How does a binder grip a surface built largely from methionine, leucine and aromatic side chains, which offer few directional interactions to fix a partner in place? That is the problem posed by this mostly helical site on the DUF305 domain-containing protein of Terrabacter sp. Soil810. Every structure and binding outcome here is computed, and nothing has been measured.

Target sequence: MSMFDGLSLMSMEEMTQLVTATGASFDRMWMQMMIKHHERAVAVARTELSQGSNGEAKQLAQAIIDARTKEIATMRALLKSALK

Starting nanobody (VHH): QVQLVESGGGPVEAGGSLRLSCAASGRTFSINFMAWFRQAPGKEREFLSVLKWSDGSTSIADSVKGRFTMSRDPAKITVYLQMNGLKPEDTAVYYCAAILETLSSYSSLLILRFDWGQGTQVTVSS

This is the structural model for those sequences.
């Protein structure tokens, strides 16, 4: 994984679309970006559940997974209705 | 947290050129993107260009592509907007923005902060 992927969460294309967008287009771009970030956080949290040994860290990892999964579902539902 | 100082605006005749500068200071290590916008009287603020600080790549709005280019001097933490072939419709206040990505610890929300310059007036006469 390149150092540049770790320095910024947004690509140039994503940023360009966001700064030119208003209203519903802005909302769609923002939610798509947030889903992507949440999926990354869930993936990292799952590795703590499988490979970690600290019970408190595992509890935190599970809480992150639960909360982010619920937020992803909400954003995906909003995106489906916005596309109509 | 990031202070931006724009310069280089002023009156110019149609067909002329100007180079705007925007120098950043303060917590500049946090800047992810820098951008140029403009706002003409009675109009909404319009995106012109954005630069990704990590690699210097740029994107230019279609309305000014071919006439405007964005560049940077990383040593001075400064961005430029080169404006060629200026037209009366380019008359506006031009704004520089620094765009910072922040991540809330356990909320995982990506928050974008825009720090804006004061603006510099560009007036293109026919």
């Amino acid at each position: 994984m390149s150092m540049f992927d770790g320095l910024s969460l947004m690509s140039m294309e994503e940023m360009t679309q966001l700064v030119t967008a208003t209203g519903a287009s802005f909302d769609r771009m923002w939610m798509q970006m947030m889903i992507k970030h949440h999926e990354r956080a869930v993936a990292v949290a799952r590795t703590e559940l499988s490979q970690g040994s600290n019970g408190e860290a595992k509890q935190l990892a599970q809480a992150i997974i639960d909360a982010r999964t619920k937020e992803i579902a909400t954003m995906r539902a909003l995106l489906k209705s916005a596309l109509k | 947290q990031v202070q931006l100082v724009e310069s280089g605006g002023g009156p110019v005749e149609a067909g002329g050129s100007l180079r705007l500068s925007c120098a950043a200071s303060g917590r500049t290590f946090s800047i992810n993107f820098m951008a140029w916008f403009r706002q003409a009287p009675g109009k909404e603020r319009e995106f012109l260009s954005v630069l990704k600080w990590s690699d210097g790549s740029t994107s230019i709005a279609d309305s000014v592509k071919g006439r405007f280019t964005m560049s940077r001097d990383p040593a001075k933490i400064t961005v430029y907007l080169q404006m060629n072939g200026l037209k009366p419709e380019d008359t506006a206040v031009y704004y520089c923005a620094a765009i910072l990505e922040t991540l809330s610890s356990y909320s995982s929300l990506l928050i974008l902060r825009f720090d804006w310059g004061q603006g510099t007036q560009v007036t293109v006469s026919s």

Numbering is sequential along each chain and follows no antibody scheme. Each step makes substitutions in the parent sequence, the best binder so far. The starting nanobody cannot be placed reliably on the target.

## Step 1

Problem: What do S54->M in CDR2 and F114->L in CDR3 do?

Solution: The variant ranks worse and is dropped. Neither it nor the parent sequence docks convincingly, so contacts cannot explain the difference.

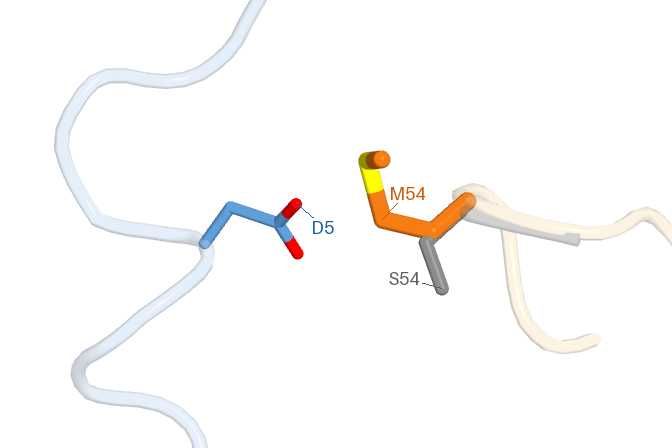
S54->M in overlay near target D5, with the old side chain gray, the new one orange and target residues blue. Dashes in these pictures mark polar contacts in a single prediction; the discussion ignores those that don't recur across predictions.

## Step 2

Problem: How does F33->V in CDR1 fare with L110->V, L112->V and F114->M in CDR3?

Solution: It comes out behind in the prediction. All four side chains shrink while staying nonpolar, but there is still no dependable pose to interpret.

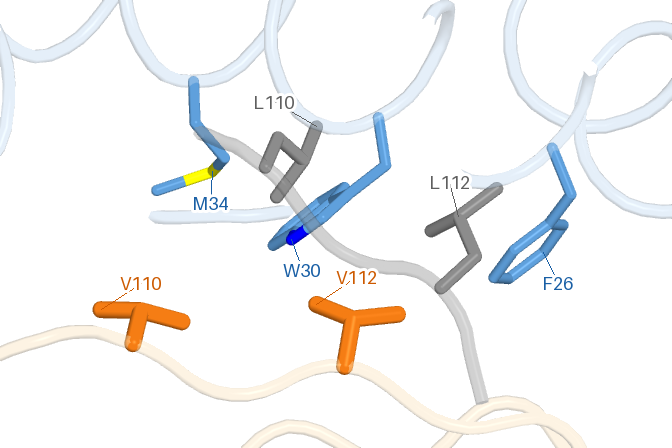
L110->V and L112->V in overlay, with target F26, W30 and M34.

## Step 3

Problem: What follows from F33->W in CDR1, S57->T in CDR2, and L100->S and L112->P in CDR3?

Solution: This design ranks better and becomes the parent sequence. A credible pose appears, in which W33 hydrogen-bonds to target S8 and lies against S8, M10, S11, M12 and M15. T57 grazes target M12, P112 grazes target L18 and W30, and S100 makes no lasting contact. A broad ring plausibly suits the pliable methionines, though no substitution is tested alone.

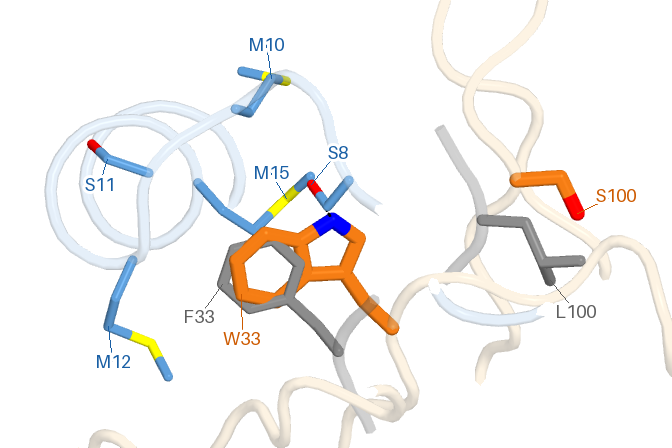
F33->W and L100->S, with target S8, M10, M12 and M15.

## Step 4

Problem: What happens with N32->D in CDR1 and L110->P in CDR3?

Solution: The result is about level, so the parent sequence stays. The pose shifts, and position 32 loses its hydrogen bond to the target L7 backbone. P110 keeps a backbone bond to target W30 and contact with M34, trading L9 and M10 for H38.

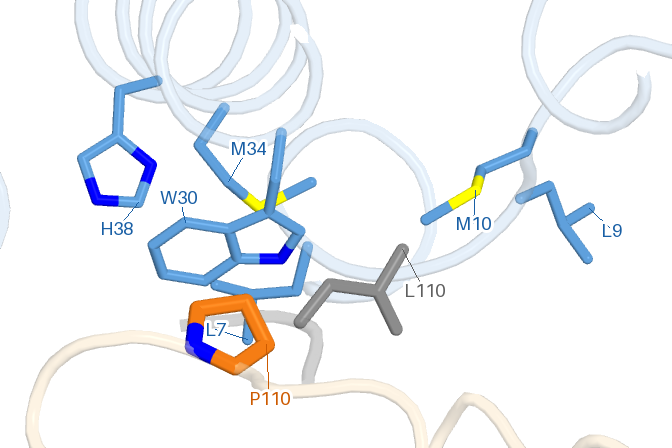
L110->P, with target L9, M10, W30, M34 and H38.

## Step 5

Problem: What comes of W33->L in CDR1, K52->M and S54->Y in CDR2, and S107->R in CDR3?

Solution: The variant is far inferior by the score, and its placement becomes uncertain. Losing the ring that covers target M10, M12 and M15 is a likely cause, although the other substitutions may contribute.

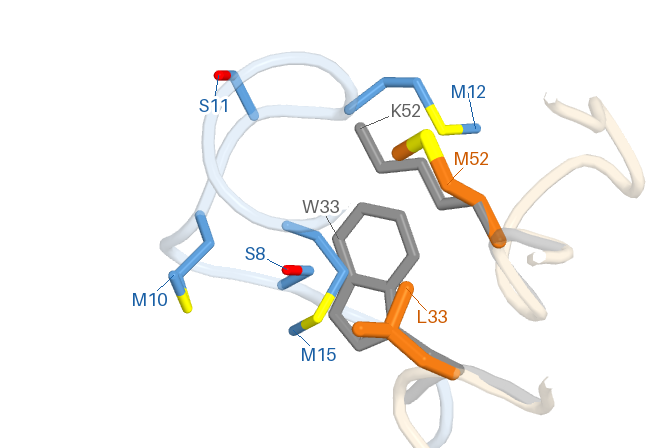
W33->L and K52->M in overlay, with target S8, M10, M12 and M15.

## Step 6

Problem: How do L103->R and I111->T in CDR3 affect the design?

Solution: It comes out ahead in the prediction, and both are kept. Neither explains this directly: position 103 still lacks a steady partner, and 111 still only brushes target W30. The pose shifts, however, bringing N32 and W33 onto target L7, with W33 hydrogen-bonding to its backbone, while some packing on target S11, M15 and V19 is lost.

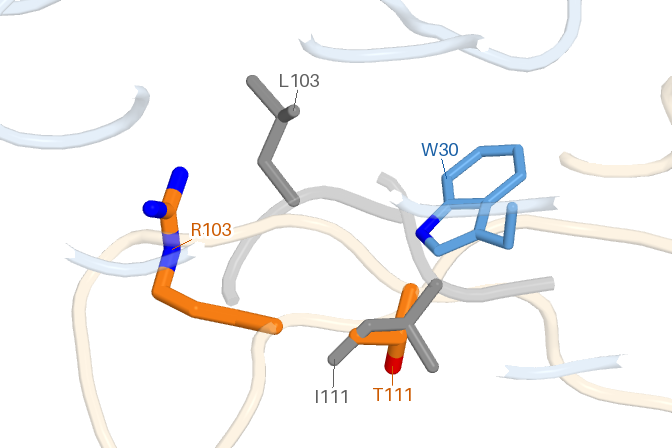
L103->R and I111->T in overlay, with target W30.

## Step 7

Problem: What if CDR3 takes S107->R, L109->I, P112->D and F114->L?

Solution: The design ranks far worse and no longer docks reliably. In the parent sequence, L109 rests on target E71, T74 and M75, P112 on target F26 and W30, and F114 on target F26. Putting a charged aspartate against those rings is probably costly, though its effect is not isolated.

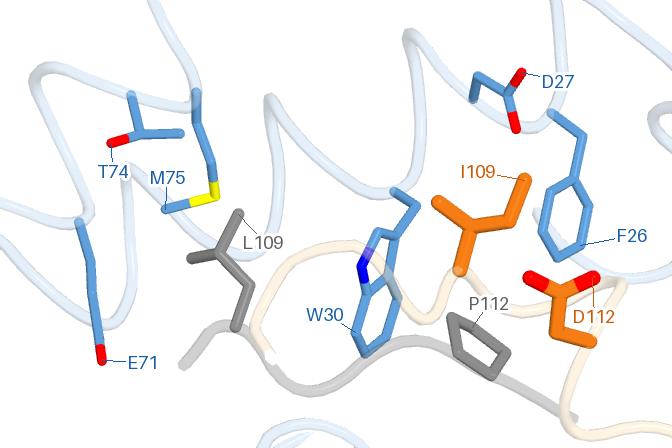
L109->I and P112->D in overlay, with target F26, W30, E71, T74 and M75.

## Step 8

Problem: Where do K52->R in CDR2 and S108->G in CDR3 lead?

Solution: The variant is expected to be a stronger binder and is carried forward. R52 hydrogen-bonds to the backbone of target M10, a residue that lysine only skims. G108, like serine, hardly meets target E71, but binder R103 now forms a salt bridge with that glutamate, perhaps helped by glycine's flexibility.

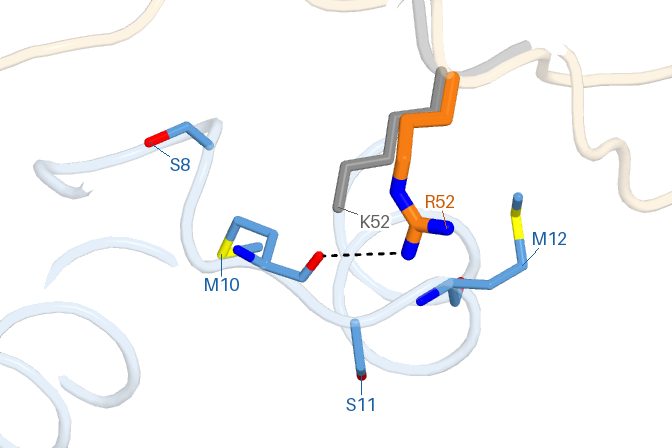
K52->R, with target S8, M10, S11 and M12.

## Step 9

Problem: What results from N32->P in CDR1 with S105->G, Y106->S and L110->P in CDR3?

Solution: The design is superior by the score and becomes the parent sequence. P32 stays on target L7, P110 retains target M34 and the backbone bond to W30, and positions 105 and 106 remain unengaged. Elsewhere, V50, S59 and E101 gain packing on target M15, T16 and D5 respectively, while other contacts lapse, including R52's hydrogen bond. The prolines may help by stiffening the loops.

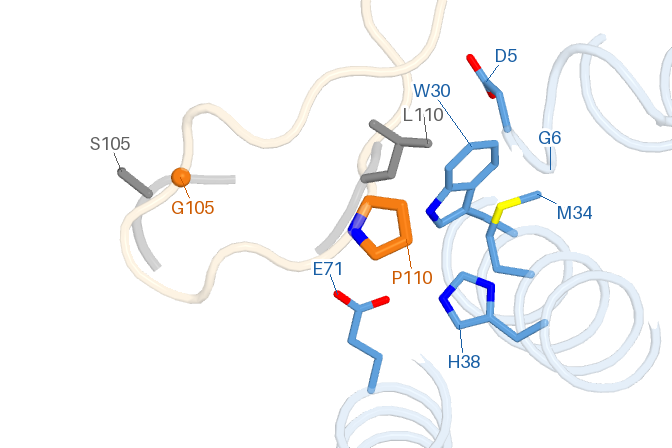
L110->P and S105->G, with target D5, W30, M34 and E71.

## Step 10

Problem: How do R52->Q and T58->R in CDR2 combine with I99->L and G108->R in CDR3?

Solution: The combination ranks worse. L99 settles against target L7 and M15, but the new arginines make only glancing contact, and S59 loses its packing on target T16. These mixed changes give no clear cause.

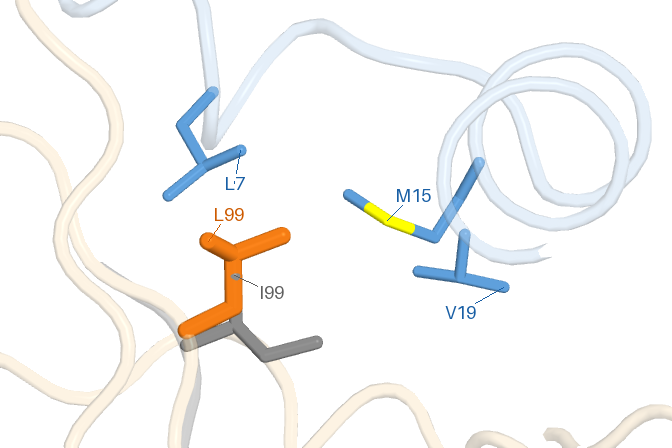
I99->L, with target L7, M15 and V19.

## Step 11

Problem: What about S59->D in CDR2 with I99->L, L109->M and P112->R in CDR3?

Solution: This is expected to be a far weaker binder. D59 keeps the hydrogen bond to target T16 but loses packing there, and M109 lacks leucine's contact with target E71. R112 still lies on target F26 and W30, where partly burying a charge may carry a penalty.

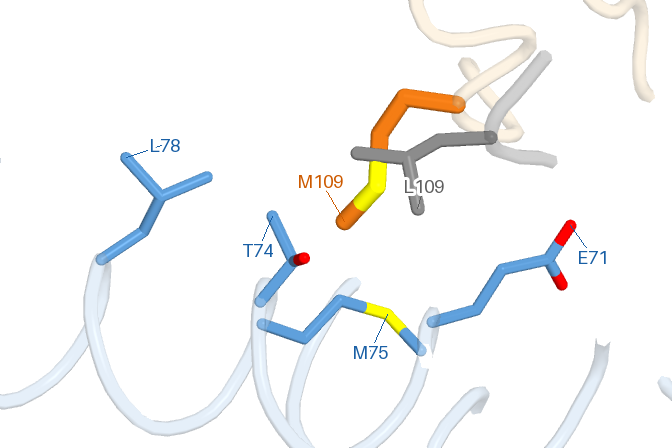
L109->M, with target E71, T74, M75 and L78.

## Step 12

Problem: What is the effect of P32->Y in CDR1 with S100->L, R103->S and T111->I in CDR3?

Solution: The variant comes out far behind in the prediction. Y32 adds contact with target S8, while L100 and I111 stay peripheral. Target E71 loses both its salt bridge to binder R103 and its packing with binder L109, which may account for much of the drop.

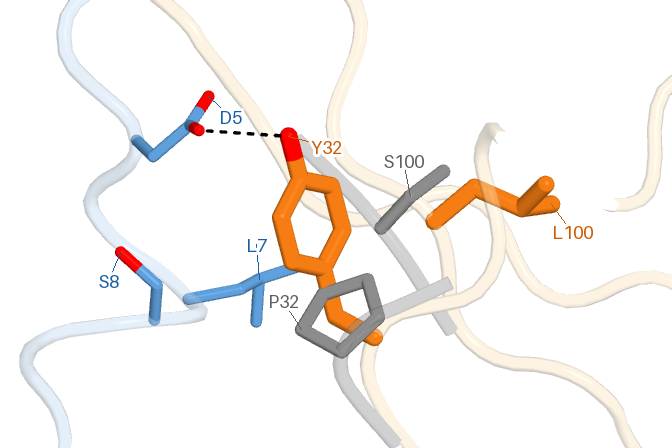
P32->Y and S100->L, with target D5, L7 and S8.

## Step 13

Problem: How does R52->K in CDR2 fare alongside E101->D, P112->L and F114->M in CDR3?

Solution: It ranks far worse. E101 hydrogen-bonds to the backbone of target G6 and L7, and aspartate loses those bonds, presumably because it is a carbon shorter. M114 also leaves target F26, and S59 releases target T16. New contacts from K52 to the target M10 backbone and from L112 to target L7 evidently do not compensate.

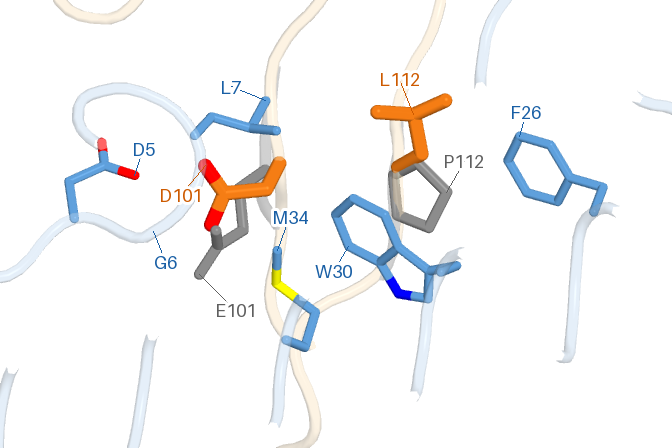
E101->D and P112->L, with target G6, L7, F26 and W30.

## Step 14

Problem: What do W33->I in CDR1 and E101->H, G108->Y and P110->S in CDR3 bring?

Solution: The design is far inferior by the score. The pose shifts, I33 holds only target M15, and H101 moves to target M3 and F4. Y108 gains packing on target R68 and E71, but the hydrogen bonds from binder positions 33, 101 and 110 vanish, probably a greater loss.

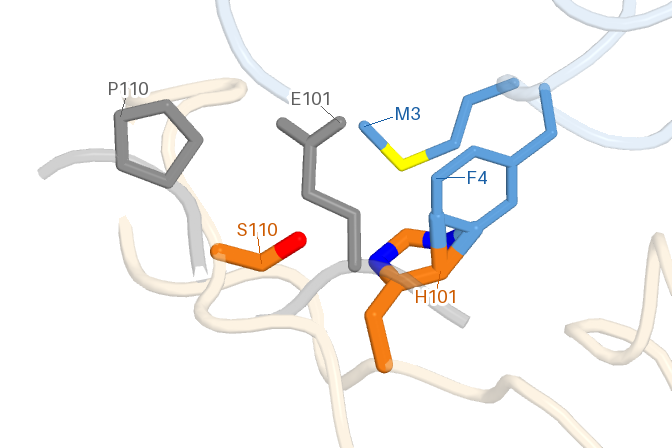
E101->H and P110->S in overlay, with target M3 and F4.

## Step 15

Problem: What changes with S100->A and P112->L in CDR3?

Solution: The variant is expected to be a weaker binder. A100 remains at the edge of target L7. L112 adds target L7 and L18 to its partners, yet E101 loses packing on target W30. Proline's constraint on the loop may matter more than leucine's extra reach.

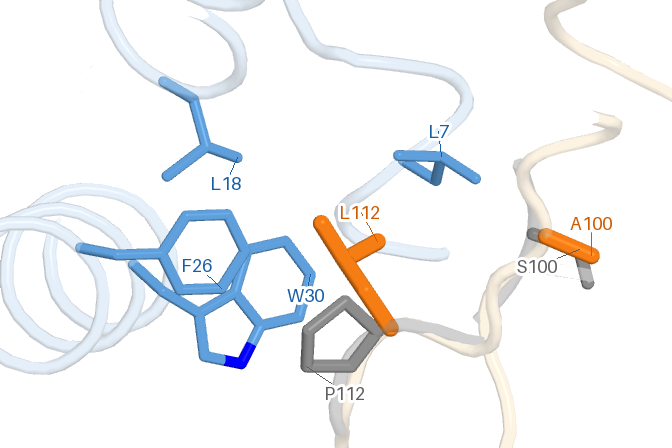
P112->L and S100->A, with target L7, L18, F26 and W30.

## Step 16

Problem: What follows from W33->F in CDR1, T57->S in CDR2, and S107->T and T111->I in CDR3?

Solution: The design ranks about the same and is not adopted. F33 keeps target L7 and M15, losing M10, M12 and the hydrogen bond, while R52 regains its bond to target M10. The other substituted positions hardly meet the target. An aromatic ring may therefore suffice at 33 in this setting.

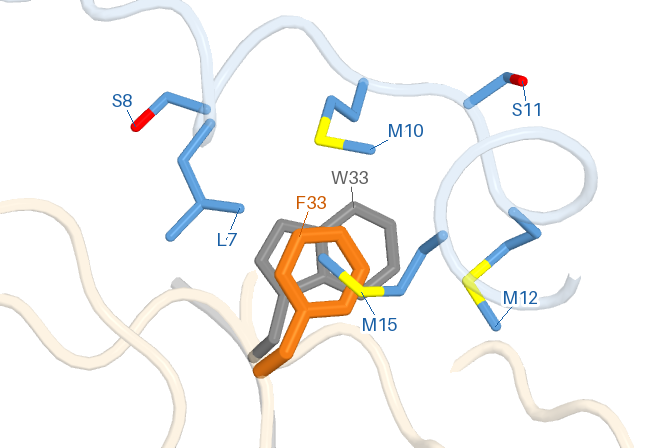
W33->F, with target L7, M10, M12 and M15.

## Step 17

Problem: How does the interface respond to R52->W in CDR2 and I99->F in CDR3?

Solution: The variant falls far behind in the prediction. W52 meets target S8, and F99 spreads across target L7, M15, L18, F26 and W30. However, V50, S59 and E101 lose packing on target M15, T16 and D5, suggesting that the added bulk disturbs the surrounding fit.

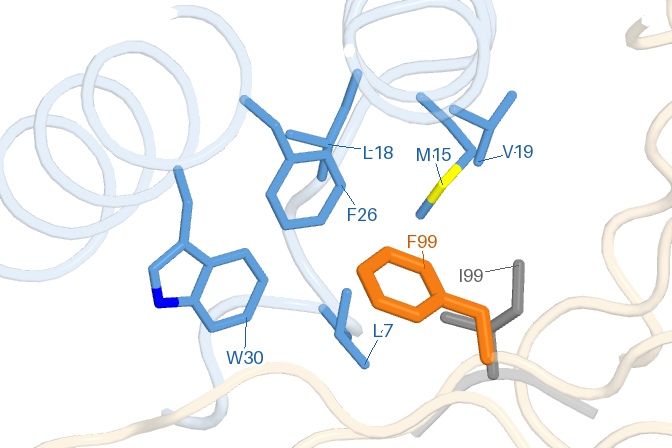
I99->F, with target L7, M15, L18, F26 and W30.

## Step 18

Problem: What happens with R52->K in CDR2 and R103->N in CDR3?

Solution: The design ranks worse. Position 52 stays in light contact, while N103 cannot form the salt bridge to target E71 and S59 loses packing on target T16. Together with step 12, this suggests that the charge pair is useful.

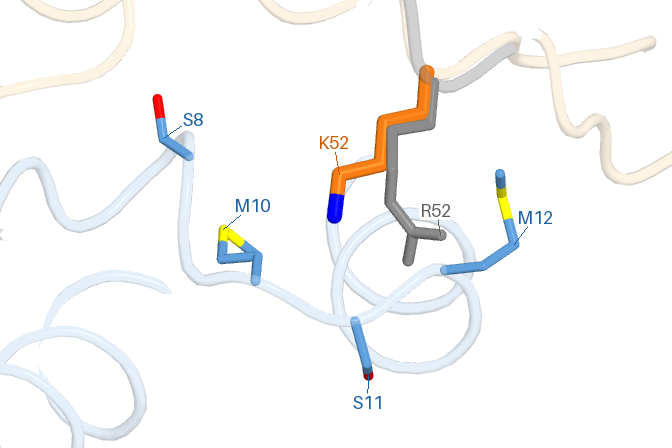
R52->K, with target S8, M10, S11 and M12.

## The final design and what the target favors

The best design comes from step 9 and carries the substitutions of steps 3, 6, 8 and 9. It ranks far better than the start, and its interface is predicted with moderate confidence.

Final sequence: QVQLVESGGGPVEAGGSLRLSCAASGRTFSIPWMAWFRQAPGKEREFLSVLRWSDGTTSIADSVKGRFTMSRDPAKITVYLQMNGLKPEDTAVYYCAAISETRSGSSGLPTPRFDWGQGTQVTVSS

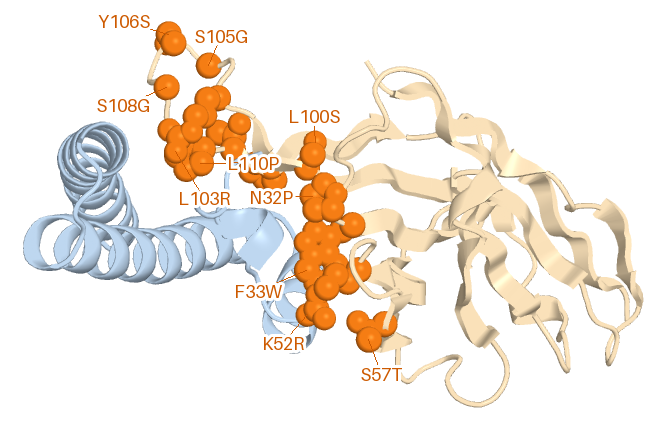
The final complex, with the target pale blue, the binder pale orange and side chains that differ from the start as orange spheres.

Because substitutions come in groups, preferences at single positions are inferences. The predictions favor an aromatic ring at binder position 33 against target L7 and M15, supported by P32, V50 and framework F47. In CDR3, they favor nonpolar packing: L109 on target E71, T74 and M75, P110 on target M34, P112 on target F26 and W30, and F114 on target F26.

The favored polar contacts depend on reach. Small S59 bonds to target T16, longer E101 to the target G6 and L7 backbone, and R103 pairs with target E71, even though E101 and R103 sit near like charges on target D5 and R68.

The predictions disfavor designs with an aliphatic residue at 33, a charge or leucine at 112, large rings at both 52 and 99, or replacements for E101, R103 or F114. Extra hydrophobic contact does not seem to pay on this surface when it displaces interactions already in place.